A nanobody against desulfoferrodoxin, mutation by mutation

The surface our binder covers is a patch of loops, with the edges of a few strands, on desulfoferrodoxin from Clostridia. It offers leucines and cysteines to pack against, with glutamates, an arginine and a lysine among them. The binder is a nanobody of 124 residues. Every structure and outcome we discuss is computed, and none has been measured.

Here is the target: MVSFYRCELCGNIVGLIKNGGGQLVCCGKHMTKLDANSTDAAQEKHVPLAERKDDKIYVKVGSAEHPMADEHYIEWIAVVTEKGTERVSLSPGEKPEAVFVDKGKATVYAYCNLHGLWKIEI

And here is the starting nanobody: QVQLVETGGGLVQPGGSLRLSCTASGFNFEYFAMNWVRQAPGKGLEWLSGITGIRGATSYADSVKGRFTISRDNAKNTLYLQMNSLQPDDTAVYFCARDKRGYIGQSVEYLAYWGQGTQVTVSS

Here is the predicted structure of the unmutated complex.
């Protein structure tokens, strides 16, 4: 299981692979633990859709396609399973999509630079 | 086209207060971090404070921490700087500036668009 944290000043995002009970600090302040699906923004553009086919997971963000503009885009998509984490970075101008190997029960994350972390369990 | 217009400068006595405003147009104001910068006579640019757009996180240079307060009203496309306990060495042209992104770089190097500035003079 992976938890994501963000610096509210500089925007650094870290994934906490092992929780040892310590505190994460960036820019002199405690980092904010990201709570997925908690931002007041359009659910249909942010919650990822995932389809399993032929031992793969096809992800798009979301049921209505999210913008991919320089100032407002999906920065990355990640799949977290018992066996590990895979992350695909995205740039403005790309489609908000990614394909992963299906390694079983998964949480699929998408991160919007303005509207935060979103997830679906599959 | 991006436009930033500062107002609220003027002459104030030492120990006094002023509130600067910066009205923004030509872009989605809430998407970008906004900053105040000043330039004292004969000196370089000094970054003073920044505020992120949607989340409203703030940062201050040590020289103004505790005396100045940055805020924004995204519904009015307006940035503010409340300046208290002003001293003669706060005399400067004060600029409103937009970061390239939604984050604060805490320096002038990330600032893409600037206003024309407003003069603040602190004198007896």
């Amino acid at each position: 299981m992976v938890s994501f944290y963000r610096c509210e000043l500089c925007g650094n995002i870290v994934g906490l692979i092992k929780n040892g009970g310590g505190q994460l600090v960036c820019c002199g302040k405690h980092m904010t633990k990201l709570d997925a699906n908690s931002t007041d923004a359009a659910q249909e553009k942010h919650v990822p859709l995932a389809e399993r086919k032929d031992d793969k997971i096809y992800v798009k963000v979301g049921s209505a396609e999210h913008p991919m503009a320089d100032e407002h885009y999906i920065e990355w998509i990640a799949v977290v399973t018992e066996k590990g984490t895979e992350r695909v970075s995205l740039s403005p101008g790309e489609k908000p999509e990614a394909v992963f190997v299906d390694k079983g029960k998964a949480t699929v994350y998408a991160y919007c630079n303005l509207h935060g972390l979103w997830k679906i369990e599959i | 086209q991006v436009q930033l217009v500062e107002t609220g400068g003027g002459l104030v006595q030492p120990g006094g207060s002023l509130r600067l405003s910066c009205t923004a147009s030509g872009f989605n104001f809430e998407y970008f971090a906004m900053n105040w910068v000043r330039q004292a006579p004969g000196k370089g640019l000094e970054w003073l404070s920044g505020i992120t757009g949607i989340r409203g996180a703030t940062s201050y240079a040590d020289s103004v921490k505790g005396r100045f307060t940055i805020s924004r009203d995204n519904a009015k496309n307006t940035l503010y700087l409340q300046m208290n306990s002003l001293q003669p060495d706060d005399t400067a042209v004060y600029f409103c500036a937009r970061d390239k992104r939604g984050y604060i770089g805490q320096s002038v190097e990330y600032l893409a668009y600037w206003g024309q500035g407003t003069q603040v003079t602190v004198s007896s």

Residues are numbered sequentially along each chain, without an antibody scheme. All three binding loops, the CDRs, reach the target. In CDR1, Tyr31 and Phe32 lie against target Glu71, and Tyr31 also meets target Leu114. In CDR2, Ile54 rests on that same leucine, while Arg55 hydrogen bonds to its backbone, forms a salt bridge with target Glu8 and lies against the like-charged target Arg6. Binder Ala57 touches target Glu8, Ser59 touches target Leu9, and the backbone of Thr58 hydrogen bonds to target Lys29. In CDR3, Tyr103 covers target Cys10 and Gly11, and Ile104 pairs backbone to backbone with target Leu9.

Each candidate is made from the best design so far, the incumbent, and compared with it. Mutations are always in the nanobody.

We begin with Arg55→Glu and Ala57→Phe in CDR2, and the candidate ranks lower than the start. The model cannot place it reliably, so we have no new contacts to read. Putting a negative charge where arginine pairs with target Glu8 is a plausible cause, but the bulky phenylalanine beside that glutamate could contribute too.

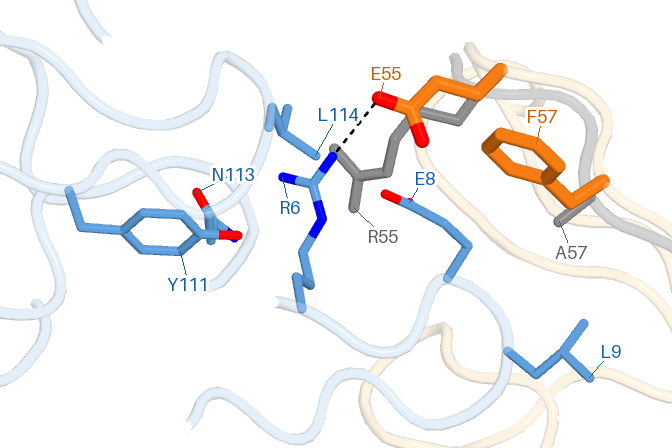
Arg55→Glu and Ala57→Phe, with old side chains in gray, new ones in orange, and target Arg6, Glu8, Leu9, Tyr111, Asn113 and Leu114 in blue. Dashes in these pictures mark polar contacts in a single prediction; a bond that most other predictions lack is treated as absent in the text.

Next come Gly102→Pro and Gly105→Arg in CDR3, and predicted binding is greatly improved. Neither position holds a steady contact with the target, before or after. The gains appear elsewhere: binder Tyr31 hydrogen bonds to target Asn113, and binder Thr52 and Ile104 settle against target Leu9. Glycine is flexible and proline restricts the backbone, so the loop may now favor a shape that fits, though we cannot divide the credit here. Both mutations enter the incumbent.

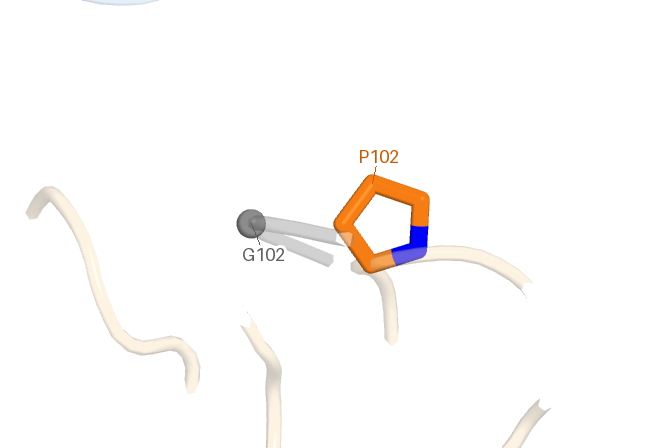
Gly102→Pro, with no target residue near enough to be drawn.

Further along CDR3, Gln106→Met with Ser107→Thr is predicted to be strongly deleterious. The glutamine only grazes target Leu9 and Cys27, whereas methionine packs against Cys27. Position 107 has no lasting contact either way. Binder Tyr103 gains a hydrogen bond to target Glu75, and binder Tyr31 loses its bond to target Asn113. The new contacts do not translate into a better rank, and the incumbent stays.

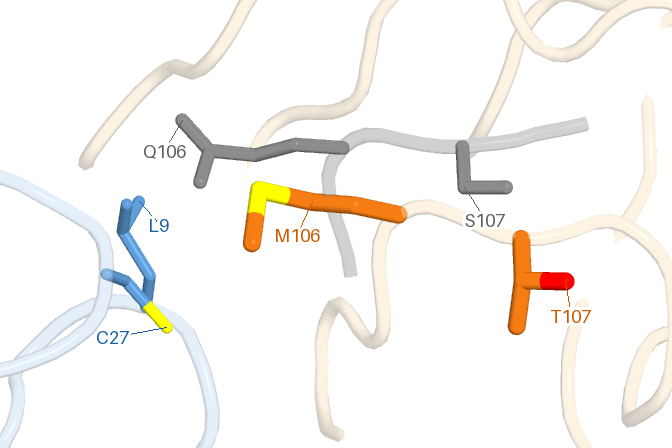
Gln106→Met and Ser107→Thr, with target Leu9 and Cys27.

Gln106→Met on its own ranks far lower, so it is enough to produce such a drop. Methionine again lies against target Cys27, and the bond from binder Tyr31 to target Asn113 again disappears, although binder Arg55 recovers its starting bond to the backbone of target Leu114. The contacts do not clearly explain so large a loss. Perhaps polar glutamine better suits the rim of the interface or the shape of the loop. We keep it.

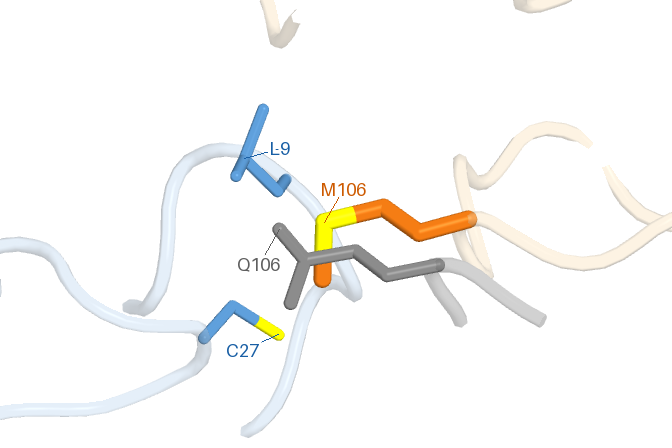
Gln106→Met beside target Leu9 and Cys27.

With Arg101→Gly, also in CDR3, predicted affinity is higher. Neither residue engages the target steadily, but the neighbors respond: binder Pro102 now rests on target Leu114, and binder Tyr103 reaches target Glu8. Binder Arg55 bonds to the backbone of target Leu114 here as well. Glycine may give the loop room to settle, or removing a positive charge may matter. Notice that binder Tyr31 loses its bond to target Asn113 once more, so that loss alone need not lower a design's rank. This candidate becomes the incumbent.

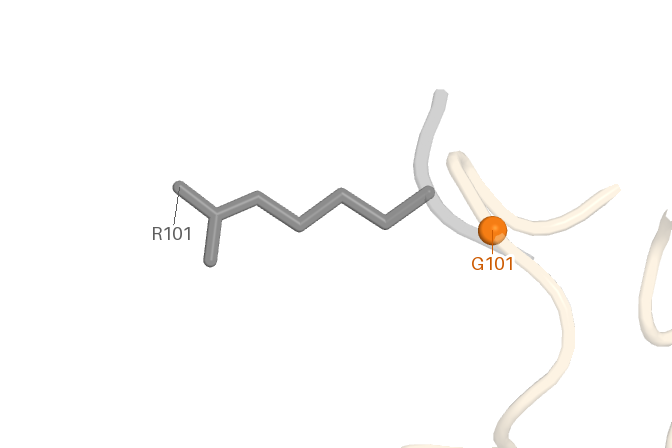
Arg101→Gly, with the old binder laid onto the new pose and no target residue close enough to show.

Back in CDR2, Ile54→Tyr and Arg55→Trp are expected to hurt badly. Position 54 trades its packing on target Leu114 for target His115. Tryptophan lies against target Glu8 and hydrogen bonds to it, including its backbone, but the salt bridge and the bond to the Leu114 backbone are gone. The two rings appear to be a poor exchange for charge pairing and a hold on that leucine, though either could be mainly responsible. Neither is kept.

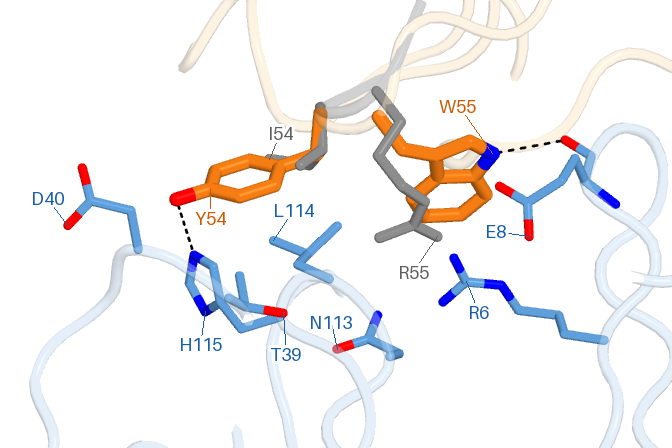
Ile54→Tyr and Arg55→Trp among target residues including Arg6, Glu8, Leu114 and His115.

The candidate carrying Ala57→Tyr and Pro102→Asn ranks far lower. Tyrosine touches target Glu8 as alanine does, but asparagine only brushes target Leu114, where proline packs, and binder Thr52 comes away from target Leu9. Losing a rigid, nonpolar ring beside a leucine is a reasonable explanation, although the larger residue at 57 may also disturb CDR2.

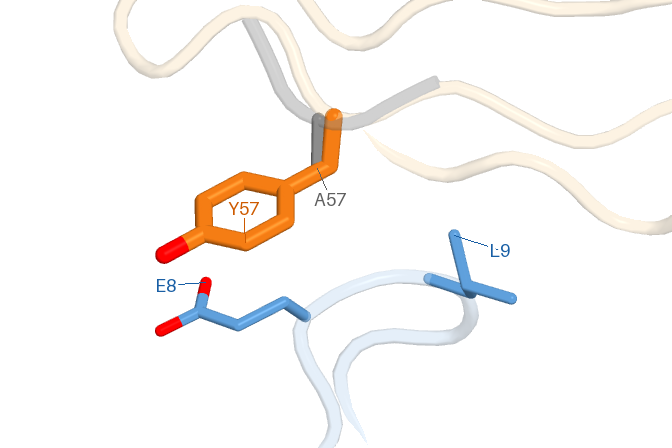
Ala57→Tyr beside target Glu8 and Leu9.

Glu109→Gly, in CDR3, is predicted to be neutral. The position makes no steady target contact with either residue, which suggests that this side chain and its charge matter little to the interface. A tie leaves the incumbent in place.

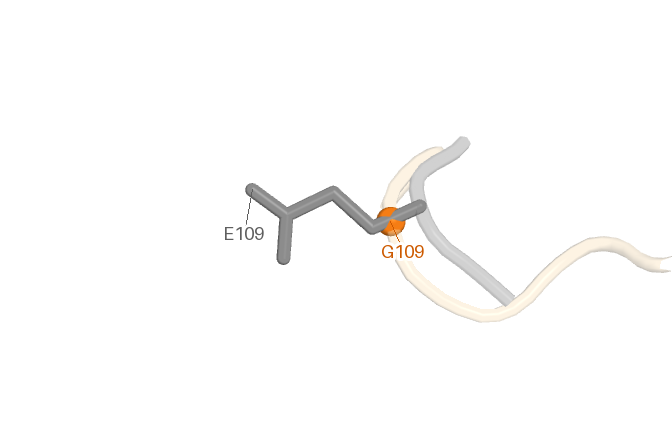
Glu109→Gly, with no target residue within drawing distance.

With Ile54→Met and Ala57→Ile, predicted binding is essentially unchanged. Methionine keeps the packing against target Leu114, and isoleucine at 57 leans on target Leu9 instead of Glu8. Binder Arg55 loses its bond to the Leu114 backbone. These nonpolar replacements seem tolerated as a pair, though a gain could be hiding a loss. They are not carried forward.

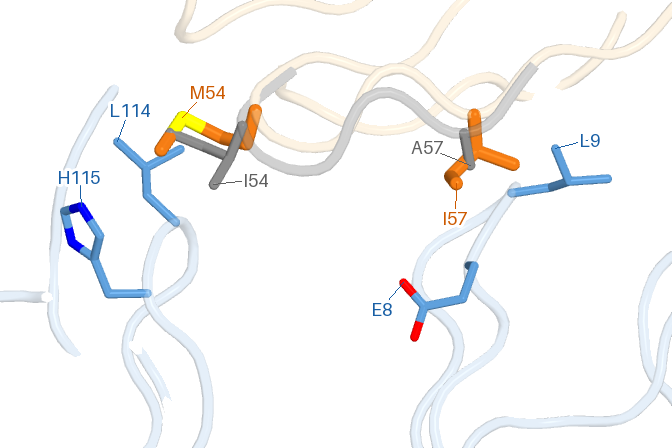
Ile54→Met and Ala57→Ile, with target Glu8, Leu9, Leu114 and His115.

Now take Ile54→Gly with Gly101→Arg, for which predicted affinity is much lower. No dependable pose emerges, so we can only reason from the incumbent. Glycine removes the side chain that covers target Leu114, and arginine undoes the earlier favorable mutation at 101. Both may contribute.

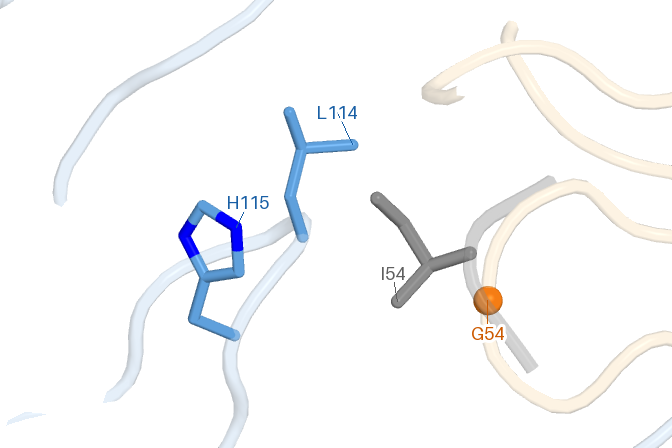
Ile54→Gly, with the variant laid onto the earlier design's pose, near target Leu114 and His115.

Ala57→Leu together with Ser59→Glu is predicted to be strongly deleterious. Each position keeps its partner, target Glu8 for 57 and target Leu9 for 59, while binder Arg55 loses its bond to the backbone of target Leu114. That bond is also lost in the neutral methionine and isoleucine candidate, so it is unlikely to be the whole story. A carboxylate against a leucine, near the acidic target Glu8, may be costly, or leucine may fit poorly at 57.

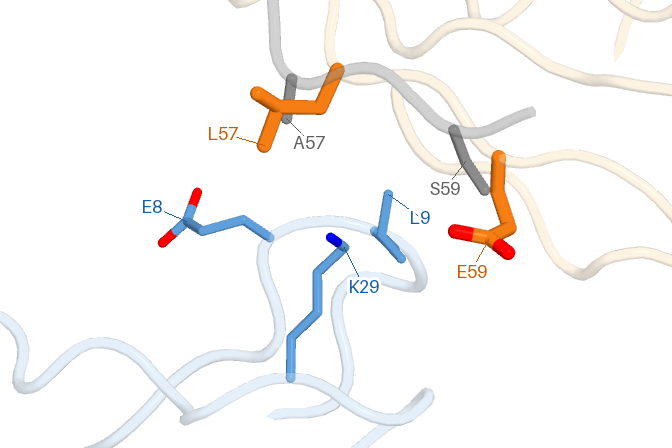
Ala57→Leu and Ser59→Glu, with target Glu8, Leu9 and Lys29.

When Arg55→Glu is made alone, predicted binding is sharply reduced. The salt bridge to target Glu8 and the bond to the backbone of target Leu114 both vanish, and the new glutamate hardly reaches Glu8. Binder Pro102 also leaves Leu114, and a new bond from binder Arg105 to the backbone of target Cys10 does not compensate. You might expect the nearby target Arg6 to welcome a negative charge, but no such pairing appears. Complementing Glu8 seems to matter more.

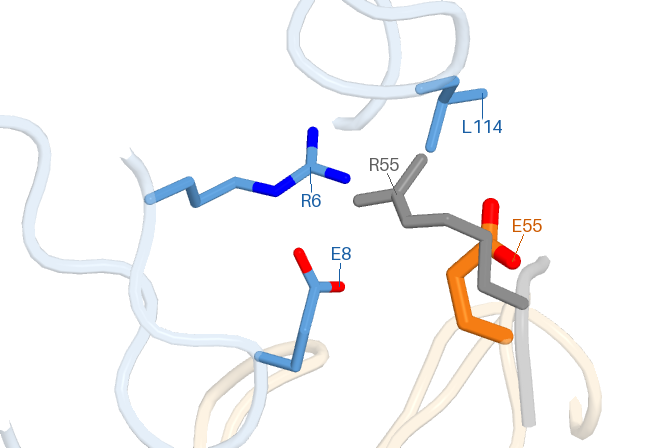
Arg55→Glu, with target Arg6, Glu8 and Leu114.

Thr58→Ile with Ser59→Glu ranks lower than the incumbent. Threonine at this stage only skims target Leu9 and Lys29, whereas the isoleucine's backbone hydrogen bonds to Lys29. Glutamate keeps serine's contact with Leu9, but binder Thr52 loses its own. Both candidates containing Glu59 thus fall behind, which casts suspicion on the acid without isolating it.

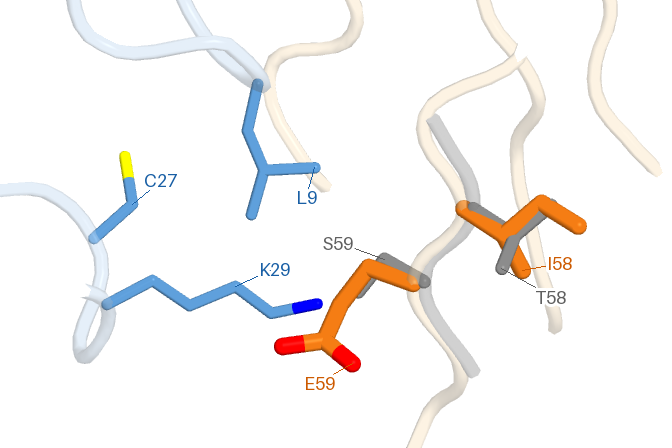
Thr58→Ile and Ser59→Glu, with target Leu9, Cys27 and Lys29.

Ser107→Thr by itself leaves predicted binding about the same, and the incumbent stands. Neither of these small hydroxyl side chains holds on to the target. This supports the reading that methionine at 106 drives the loss when the two mutations come together.

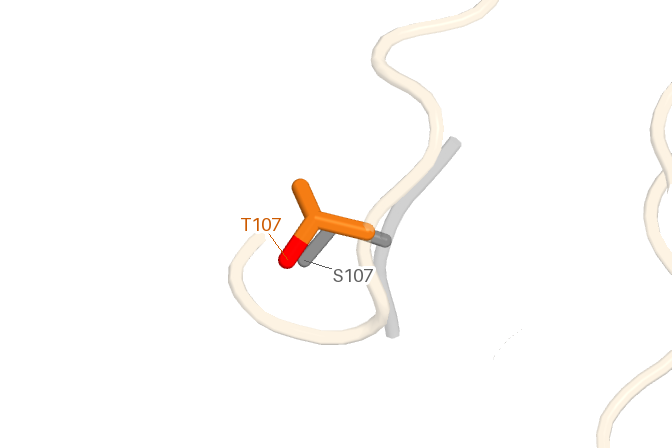
Ser107→Thr, with no target residue close enough to appear.

Gly101→Arg and Pro102→Gly, which restore the starting residues at both positions, are expected to hurt a great deal. Position 101 remains without a steady contact, and 102 lets go of target Leu114. Binder Tyr103 loses its packing on target Glu8 and Leu9, and binder Thr52 loses Leu9 too. Binder Arg105 is still present, so it cannot maintain these contacts alone. The glycine and proline probably work by positioning the loop around them, and we retain both.

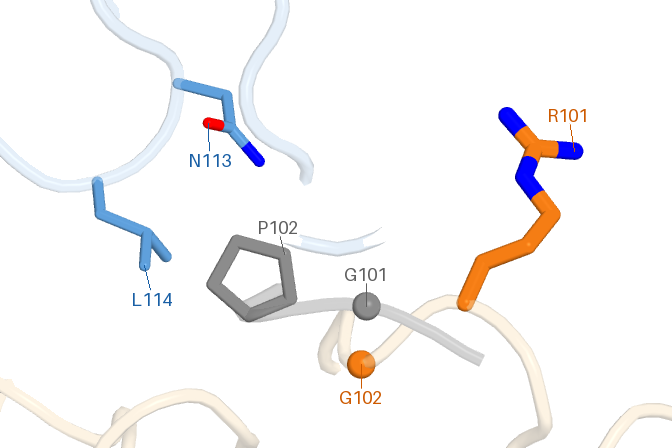
Gly101→Arg and Pro102→Gly, with target Asn113 and Leu114.

The best design overall therefore carries Arg101→Gly, Gly102→Pro and Gly105→Arg, all in CDR3. It ranks far higher than the start, and its interface is predicted with confidence.

Its sequence is: QVQLVETGGGLVQPGGSLRLSCTASGFNFEYFAMNWVRQAPGKGLEWLSGITGIRGATSYADSVKGRFTISRDNAKNTLYLQMNSLQPDDTAVYFCARDKGPYIRQSVEYLAYWGQGTQVTVSS

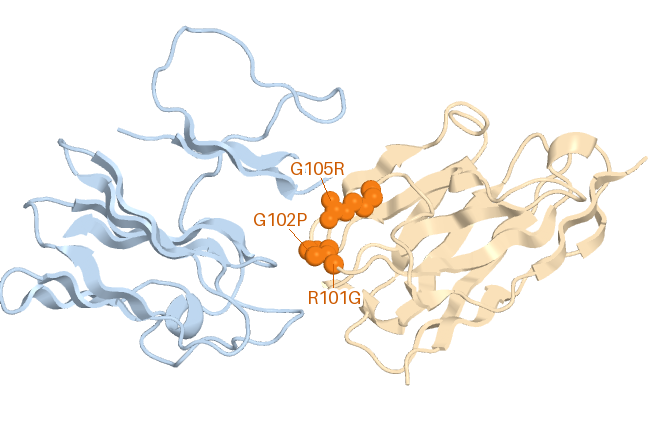
The final complex, with the target in pale blue, the binder in pale orange and the side chains that differ from the start as orange spheres.

So what does this target want from a binder? The predictions favor covering its two leucines and answering the charge of its Glu8. Target Leu114 is met by binder Tyr31, Ile54 and Pro102, and target Leu9 by binder Thr52, Ser59, Tyr103 and Ile104, the last adding a backbone hydrogen bond. Binder Tyr103 spreads over target Arg6 and the stretch from Glu8 to Gly11, while the CDR1 aromatics cover target Glu71. Those aromatics, Thr52 and Ile104 are never mutated, so their role rests on the modelled contacts alone.

In the binder's CDR2, the predictions favor arginine at 55 and a nonaromatic, hydrophobic side chain at 54, with methionine tolerated there alongside isoleucine at 57. Otherwise, small residues at 57 and 59 are the safer choice. In CDR3, they favor glycine at 101 followed by proline at 102, with glutamine kept at 106. Arginine at 105 comes along without a separate test, and the mutations tried at 107 and 109 make little difference.

The clearest things to avoid are glutamate at 55 and methionine at 106, each predicted to be strongly deleterious alone. Paired mutations also argue, less directly, against glutamate at 59, glycine at 54, aromatic rings at 54, 55 or 57, and giving up the proline at 102.